# Fitting a nanobody to an Emalynvirus beta-sandwich domain

A tryptophan sits on a strand of the target, amid leucines and tyrosines, with loops bearing charged residues and prolines completing the site. The target is the LtfC/p132/Gp6 beta-sandwich domain-containing protein of an unclassified Emalynvirus, and the binder is a nanobody with three recognition loops, CDR1 to CDR3.

Target sequence: MARRSERTSNMALGYDPNEETLILSEGSDFVTSLTERGVQWPTGTTCTLEFIEPPTPVGPYTATVNETASAGGTASFMIPRTDTTAAKLPKKTKWRIYLTKNGVRYLWFRGQVERQD

Starting nanobody: QVQLVESGGGLVQAGGSLRLSCAASGFTISSKTVHWYRQAPGKEREWVAAIIVIIGFTHYADSVKGRFTISRDNAKNTVYLQMNSLKPEDTAVYYCNVQFLRLSGDPKDYWGQGTQVTVSS

Predicted structure:
């Protein structure tokens, strides 16, 4: 996985998203959650996972959001096993997670698909 | 390497103001949530405020609402805590914290070393 230089990010316009790898296996659903500790999401915030130019259209996936004060804001995604196939989401397929508030989309996470199948 | 450095603490009379800074290095704060905590002698560390930097959304503990304001300057990779109408009970070491969220596994916390705020009556 390529890493981002702090100095490069400081000289660029735009957002410096969190970088992660999304690891998929044939026959497995992919489930993940991103939780802000003790911080609630503002009303109307949505969170989406998108794949960039997959061989056939896949997603987007809208997170289920839990906004309890004690748990903080949690964005949960599920990619069903019918979509986690190597044919649909091959190795190195780019993906993004966006936060959207008041019609503005912010790039929050990005990465590539890896496979363990 | 990930580092957070707090500054701006000091001695101030009740009713006064201070601005704390949390300068980040080794990562960019723009996609993170940054928290302020404080710990008075003999007490447990308590949460004060947070900013979801990417969307600019702020939260405050009830004890500081209306008196403290958290903000960010992405160009300086820094989060600020403006503290107004300070009270002796605000006396504490103030720490900033960032949590690195993971798609799998537990988030990882990073803490600064703290800056002392002392409010005299």
């Amino acid at each position: 996985m390529a890493r981002r230089s702090e100095r490069t990010s400081n000289m660029a316009l735009g957002y410096d998203p969190n970088e992660e790898t999304l690891i998929l296996s044939e026959g497995s659903d992919f489930v993940t959650s991103l939780t802000e500790r003790g911080v609630q999401w503002p009303t109307g915030t949505t969170c989406t996972l998108e794949f960039i130019e997959p061989p056939t259209p896949v997603g987007p996936y809208t997170a289920t959001v839990n906004e309890t004060a004690s748990a903080g804001g949690t964005a949960s995604f599920m990619i069903p096993r019918t979509d986690t196939t190597a044919a649909k989401l091959p190795k190195k397929t780019k993906w993004r997670i966006y936060l959207t508030k008041n019609g503005v989309r912010y790039l929050w996470f990005r990465g590539q698909v890896e496979r363990q199948d | 390497q990930v580092q957070l450095v707090e500054s701006g603490g000091g001695l101030v009379q009740a009713g006064g103001s201070l601005r704390l800074s949390c300068a980040a290095s080794g990562f960019t704060i723009s996609s993170k949530t940054v928290h302020w905590y404080r710990q008075a002698p003999g007490k447990e560390r308590e949460w004060v405020a947070a900013i979801i930097v990417i969307i600019g959304f702020t939260h405050y503990a009830d004890s500081v609402k209306g008196r403290f304001t958290i903000s960010r300057d992405n160009a300086k990779n820094t989060v600020y805590l403006q503290m107004n109408s300070l009270k002796p009970e605000d006396t504490a070491v103030y720490y900033c914290n960032v949590q690195f969220l993971r798609l799998s596994g537990d988030p990882k916390d990073y803490w600064g070393q703290g800056t002392q705020v002392t409010v005299s009556s």

All structures and outcomes here are computed predictions, untested by experiment. Each trial alters the incumbent, the best design so far, and is judged against it. Substituted residues always belong to the binder, and the partners they touch belong to the target.

## 1. Proline in place of Thr33

Thr33, in CDR1, hydrogen-bonds to the target's Glu36. Proline brings a large predicted loss, and the nanobody can no longer be placed reliably. Proline lacks a hydroxyl and constrains the backbone, so it probably disturbs a close local fit.

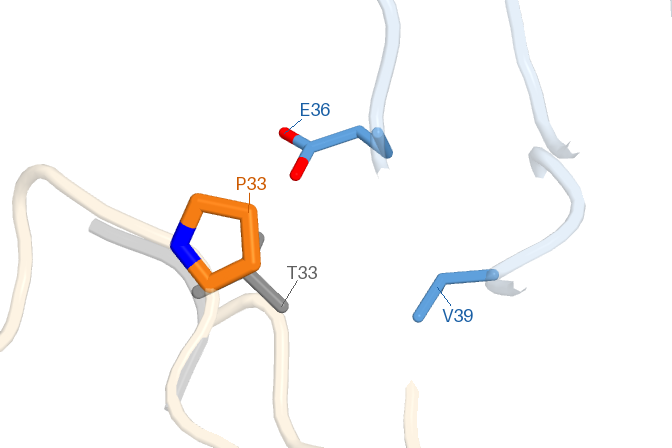
Proline (orange) in place of Thr33 (gray), laid onto the incumbent's pose, with target Glu36 and Val39 (blue). Each close-up shows one of several predicted models, with close polar atoms joined by dashes; some don't hold up in repeat predictions, and the text doesn't count them.

## 2. Leucine in place of Phe27

Phe27, also in CDR1, has no lasting contact with the target. The substitution gives a predicted loss. Leucine finds no steady partner either, but the nanobody shifts. Direct contacts do not explain this; the aromatic ring may support the loop from within.

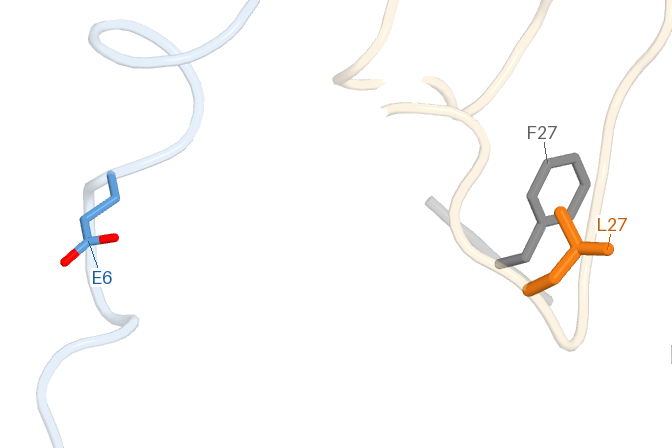
Leucine in place of Phe27, with target Glu6.

## 3. Alanine in place of Thr28, valine in place of Leu101, asparagine in place of Asp109

Thr28 of CDR1 hydrogen-bonds to target Asp16. In CDR3, Leu101 rests against Leu34, Thr35 and Trp108, while Asp109 forms a salt bridge with Arg37. The predicted loss is large, with no dependable arrangement of the complex. A hydroxyl, some hydrophobic reach and a charge disappear together, so their costs cannot be separated.

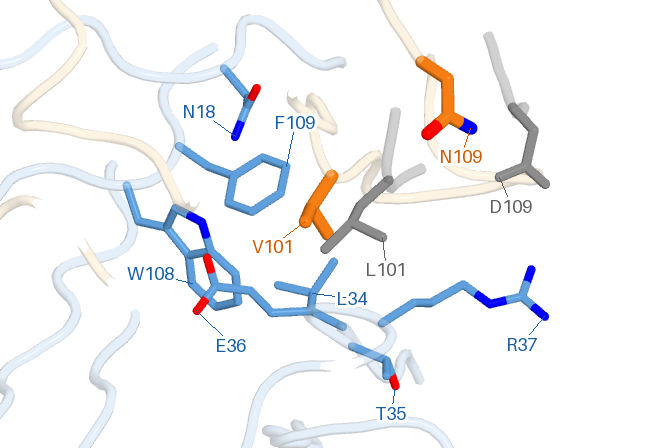
Valine in place of Leu101 and asparagine in place of Asp109, with target Leu34, Arg37 and Trp108.

## 4. Leucine in place of Ile54

Ile54, in CDR2, lies against three target aromatics: Tyr15, Tyr106 and Trp108. Leucine yields a predicted gain and enters the incumbent. It keeps Tyr106 and Trp108 but gives up Tyr15, and the binder's Ile55 gains a backbone hydrogen bond to Lys101. Leucine and isoleucine are isomers, so shape is the likely cause: branching one carbon farther from the backbone may let the loop settle more comfortably.

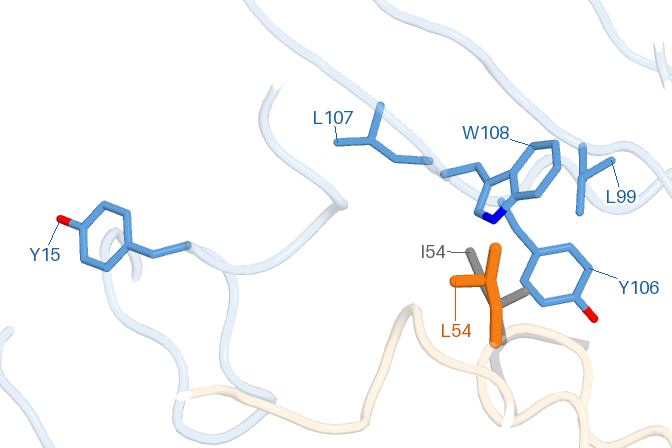
Leucine in place of Ile54, with target Tyr15, Tyr106 and Trp108.

## 5. Asparagine in place of Ser31

Ser31, in CDR1, hydrogen-bonds with target Asp16 and Asn18 and touches Pro17. The prediction is essentially unchanged, so serine stays. Asparagine engages the same three residues, while the binder's Ser30 picks up Tyr15 and its Gln99 bonds to the backbone of Arg37. Extra contacts need not make a better design.

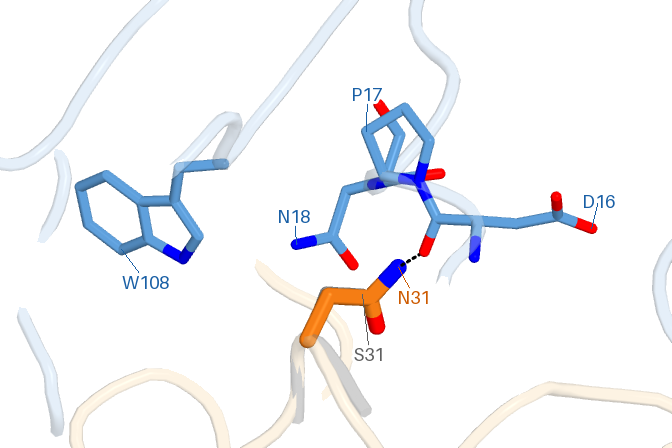
Asparagine in place of Ser31, with target Asp16, Pro17 and Asn18.

## 6. Glutamate in place of Leu54

Leu54 leans on the target's Tyr106 and Trp108. A large predicted loss follows, and the binding geometry becomes uncertain. A carboxylate pressed against these rings would probably shed water without finding a compensating charge.

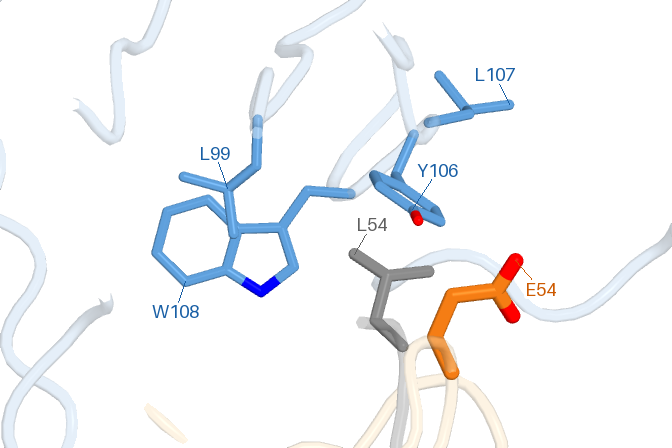
Glutamate in place of Leu54, laid onto the incumbent's pose, with target Tyr106 and Trp108.

## 7. Asparagine in place of Thr33

This substitution puts an amide where threonine hydrogen-bonds to target Glu36. The result is a large predicted loss, leaving no trustworthy model of the complex. Asparagine can also donate hydrogen bonds, which suggests that threonine's compact, branched shape matters beyond its polarity.

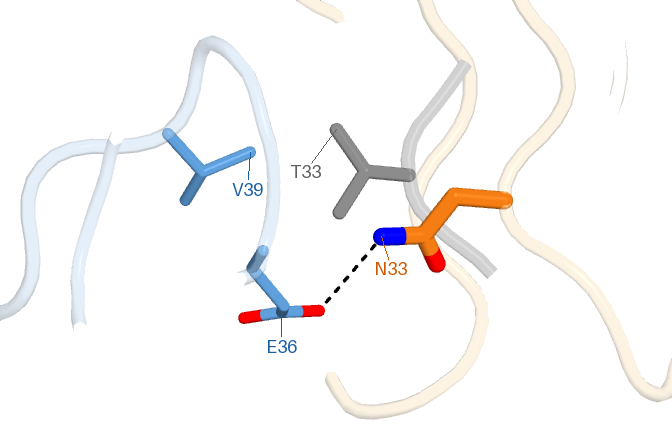
Asparagine in place of Thr33, with target Glu36 and Val39.

## 8. Histidine in place of Thr33

Here an imidazole ring replaces the same partner of target Glu36. Histidine produces a large predicted loss, and the nanobody's placement is unresolved. The ring may be too bulky. Taken with proline and asparagine, it points to a position with strict shape requirements.

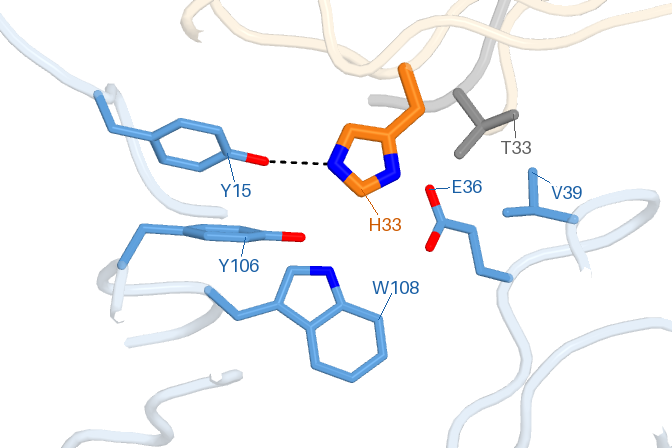
Histidine in place of Thr33, with target Glu36, Val39 and Trp108.

## 9. Leucine in place of Ile52, valine in place of Ile55, tyrosine in place of Phe57

All three lie in CDR2. Ile52 touches target Val39, Phe57 touches Pro42, and Ile55 meets Pro42, Lys101 and Tyr106. Together the substitutions cause a large predicted loss, with no reliable docking. Individually conservative changes may add up to a poorly fitting surface, though none can be singled out.

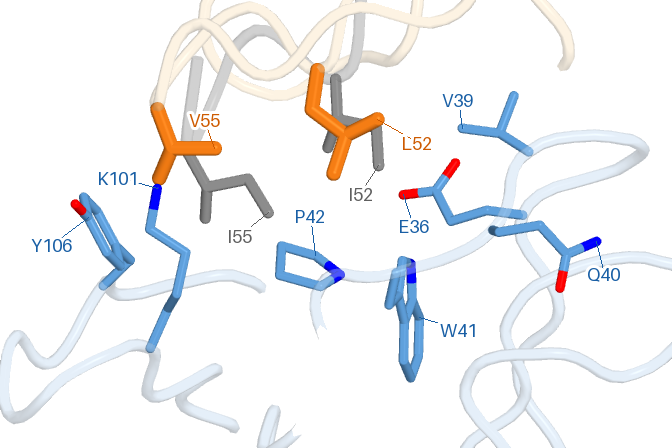
Valine in place of Ile55 and leucine in place of Ile52, laid onto the incumbent's pose, with target Val39, Pro42 and Tyr106.

## 10. Threonine in place of Lys32

Lys32, in CDR1, hydrogen-bonds to target Asn18. Shortening it leads to a predicted loss. Threonine makes no stable contact, presumably for lack of reach. The binder's Ile52 and Ile55 gain some packing, but backbone hydrogen bonds vanish between Ile55 and target Lys101 and between Leu103 and target Thr32.

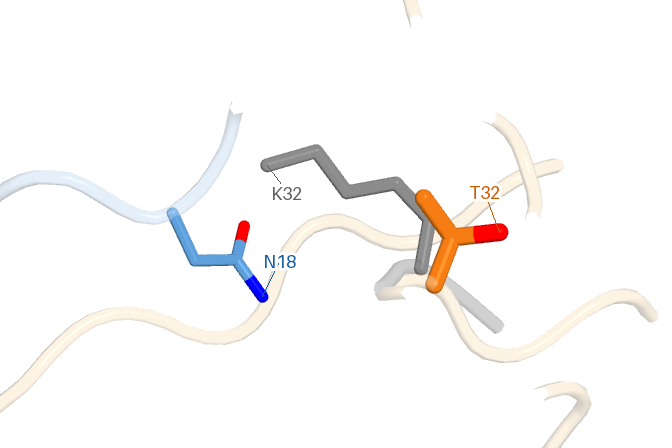
Threonine in place of Lys32, with target Asn18.

## 11. Valine in place of Leu54

Leu54 spans the target's Tyr106 and Trp108. With valine there is a large predicted loss. Only the Tyr106 contact survives at this position, and the binder's Ile55 loses its backbone bond to Lys101. Leucine and isoleucine both reach Trp108, so length seems to matter as well as hydrophobicity.

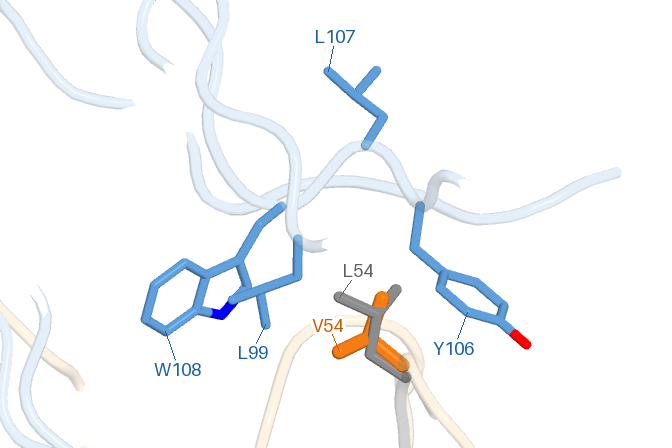
Valine in place of Leu54, with target Tyr106 and Trp108.

## 12. Asparagine in place of Ser31, tyrosine in place of Phe57, glutamate in place of Asp109

Ser31 engages the target loop from Asp16 to Asn18, Phe57 rests on Pro42, and Asp109 pairs with Arg37. The combination gives a predicted gain, and all three substitutions join Leu54 in the incumbent.

Asn31 holds the same loop. Tyr57 keeps Pro42, adds Lys101 and hydrogen-bonds to both the backbone and side chain of Thr43, whereas Glu109 only grazes Arg37. The binder's His35 now bonds to Glu36 and touches Val39, while its Thr33 trades the Glu36 hydrogen bond for packing. Ile52 leaves Val39, and Ile55 loses its backbone bond to Lys101. The tyrosine hydroxyl is a plausible contributor, since Asn31 alone was neutral, but its effect is not isolated.

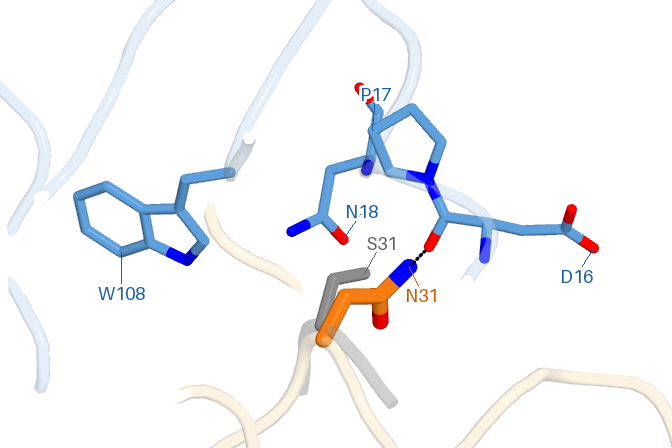
Asparagine in place of Ser31, with target Asp16, Pro17 and Asn18.

## 13. Tyrosine in place of Ile55, serine in place of His59, tyrosine in place of Asp106

In CDR2, Ile55 now sits against target Pro42, Leu99 and Tyr106, and His59 engages Val39 and Gln40. Asp106 of CDR3 forms a salt bridge with Arg37. This trial ends in a large predicted loss, without a credible bound structure. Crowding at 55, lost reach at 59 and lost charge at 106 are all possible causes.

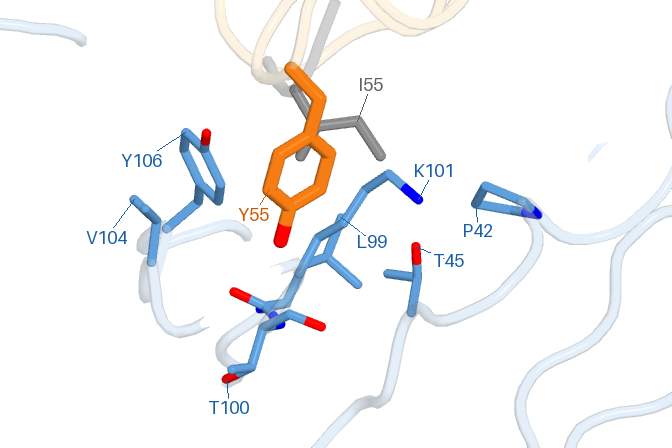
Tyrosine in place of Ile55, laid onto the incumbent's pose, with target Pro42, Leu99 and Tyr106.

## 14. Phenylalanine in place of Ile52, valine in place of Leu101, threonine in place of Arg102

Ile52 touches target Pro42, and Leu101 covers Leu34 through Glu36 plus Trp108. Arg102 merely brushes Glu20, Ser33 and Leu34. The outcome is a large predicted loss. Phe52 meets Leu99 and Trp108 instead, Val101 falls short of Trp108, and Thr102 stays peripheral. The binder's His35 loses Glu36 and Val39, and its framework Trp47 also loses Val39. Repacking around the target's tryptophan may have loosened this neighboring patch.

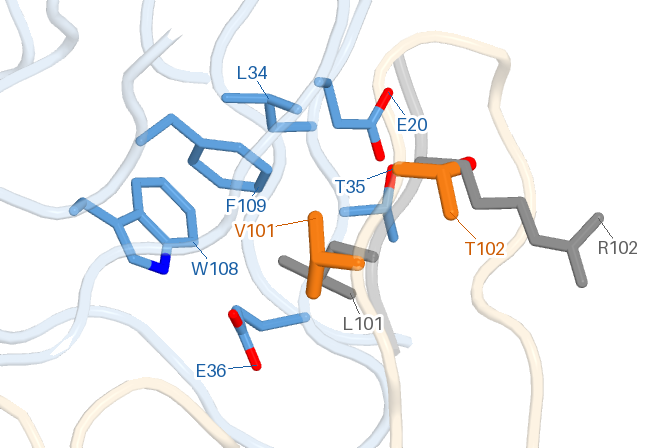
Valine in place of Leu101 and threonine in place of Arg102, with target Glu20, Leu34 and Trp108.

## 15. Valine in place of Leu103

Leu103, in CDR3, nestles against target Glu20, Leu34 and Trp95, and its backbone bonds to Thr32. Valine incurs a large predicted loss. It keeps Glu20 and the backbone bond but exchanges Leu34 and Trp95 for Phe30 and Phe109. The nanobody moves, and its His35 leaves Glu36 and Val39. Leucine's length probably helps hold the whole interface in register.

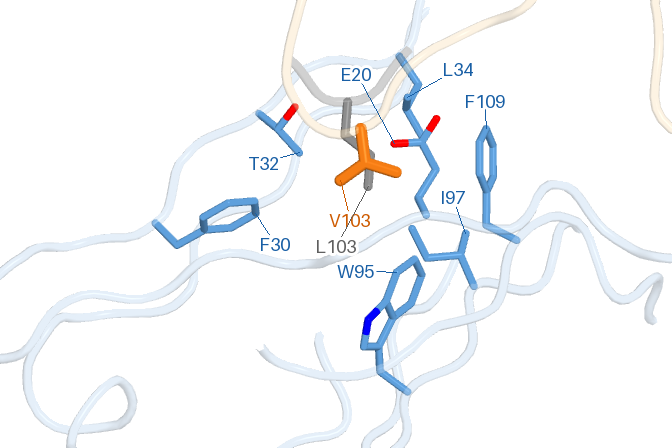
Valine in place of Leu103, with target Phe30, Leu34, Trp95 and Phe109.

## 16. Glycine in place of Ala50

Ala50, in CDR2, makes only glancing contact with target Val39. Removing its methyl group results in a predicted loss. Glycine has no steady partner, the binder's Trp47 loses Val39, and its Tyr57 loses the bond to the Thr43 side chain. Alanine may brace these neighbors or limit backbone flexibility.

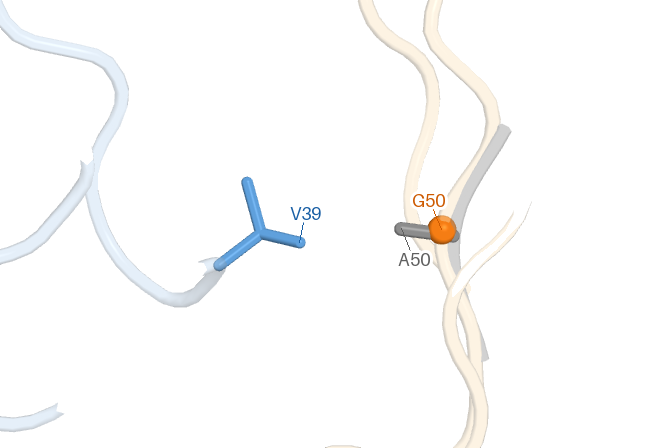
Glycine in place of Ala50, with target Val39.

## 17. Alanine in place of Ser30, lysine in place of Thr33, arginine in place of Gln99

Ser30 of CDR1 touches target Tyr15, Thr33 touches Glu36, and Gln99 of CDR3 hydrogen-bonds to Glu36 and the backbone of Arg37. The predicted loss is large, and no convincing complex emerges. Although positive charges could complement Glu36, these long side chains may not fit, or may repel Arg37. The earlier Thr33 results make lysine a suspect without proving it responsible.

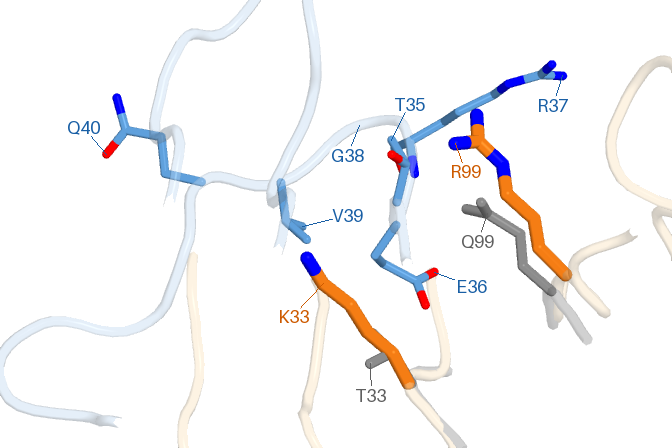
Arginine in place of Gln99 and lysine in place of Thr33, laid onto the incumbent's pose, with target Glu36 and Arg37.

## 18. Serine in place of Asn31, isoleucine in place of Leu54, phenylalanine in place of Tyr57

Asn31 contacts target Asp16 through Asn18, Leu54 contacts Tyr106 and Trp108, and Tyr57 contacts Pro42, Thr43 and Lys101. Restoring these starting residues while keeping Glu109 gives a predicted loss. Ser31 and Ile54 recover their original partners, and Phe57 touches only Pro42. Glu109 alone thus seems insufficient to explain the incumbent's advantage, and the missing Thr43 bonds may be part of the difference.

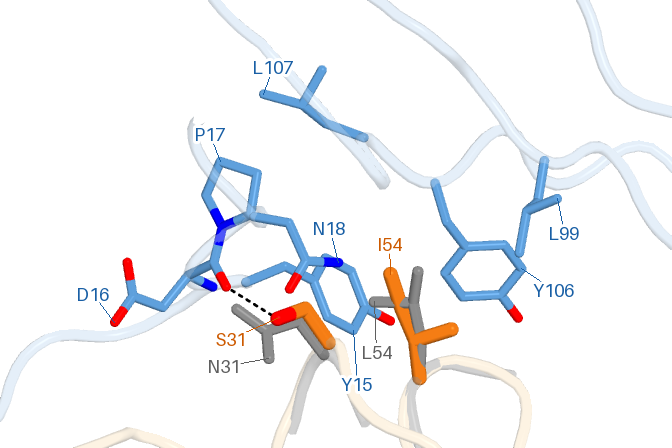
Serine in place of Asn31 and isoleucine in place of Leu54, with target Tyr15, Asp16, Asn18 and Tyr106.

## 19. Valine in place of Thr28, histidine in place of Asn31, tyrosine in place of Leu103

Thr28 and Asn31 hydrogen-bond to the target's Asp16 loop, while Leu103 meets Glu20, Leu34 and Trp95. A large predicted loss results, with the nanobody's position left in doubt. Removing a hydroxyl and introducing two rings could disrupt either patch, or both.

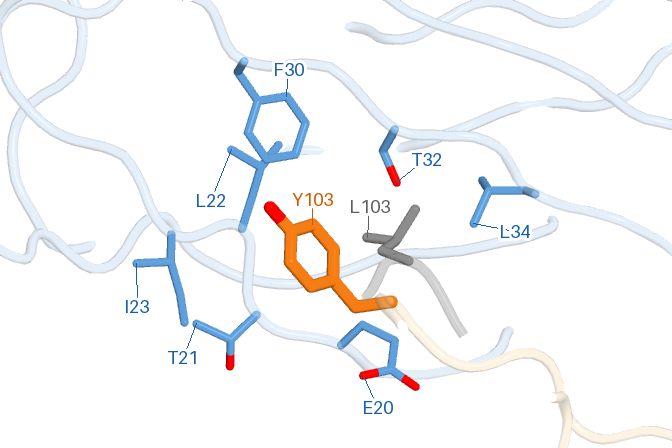
Tyrosine in place of Leu103, with target Glu20, Phe30, Thr32 and Leu34.

## What this target wants from a binder

The best design comes from trial 12 and carries Asn31, Leu54, Tyr57 and Glu109. It shows a large predicted gain over the start, and its interface is modelled with confidence.

Final nanobody: QVQLVESGGGLVQAGGSLRLSCAASGFTISNKTVHWYRQAPGKEREWVAAIIVLIGYTHYADSVKGRFTISRDNAKNTVYLQMNSLKPEDTAVYYCNVQFLRLSGDPKEYWGQGTQVTVSS

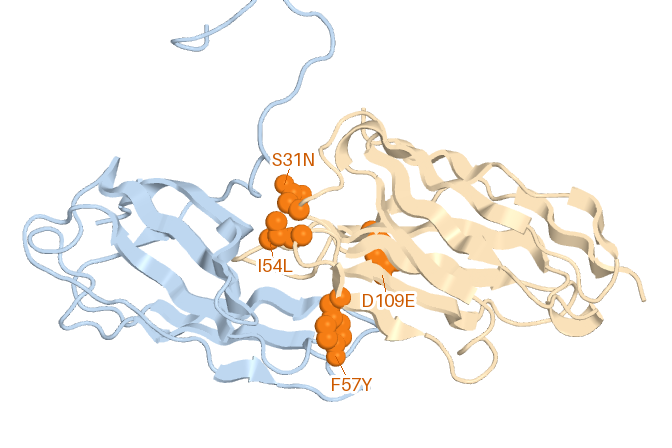
The final complex, with the target in pale blue, the binder in pale orange and side chains that differ from the start as orange spheres.

The predictions favor hydrophobic side chains of the right length against the target's strands. Leucine at binder position 54 spans Tyr106 and Trp108, and leucine at 103 reaches Leu34 and Trp95. The binder's Ile52, Ile55 and Leu101 extend the nonpolar surface, though they were changed only in combinations.

Against the target's loops, the predictions favor well-placed polar groups: lysine at binder position 32 for Asn18, and compact threonine at 33 beside Glu36. With less direct support, they favor Thr28 and Asn31 along the Asp16 loop, Tyr57 at Pro42 and Thr43, His59 at Gln40, His35 and Gln99 around Glu36, and Asp106 opposite Arg37.

They argue against valine at binder position 54 or 103, glutamate at 54, and proline or larger side chains at 33. They also favor keeping the binder's Phe27 and Ala50, which have little or no contact with the target yet appear to support the residues that engage it.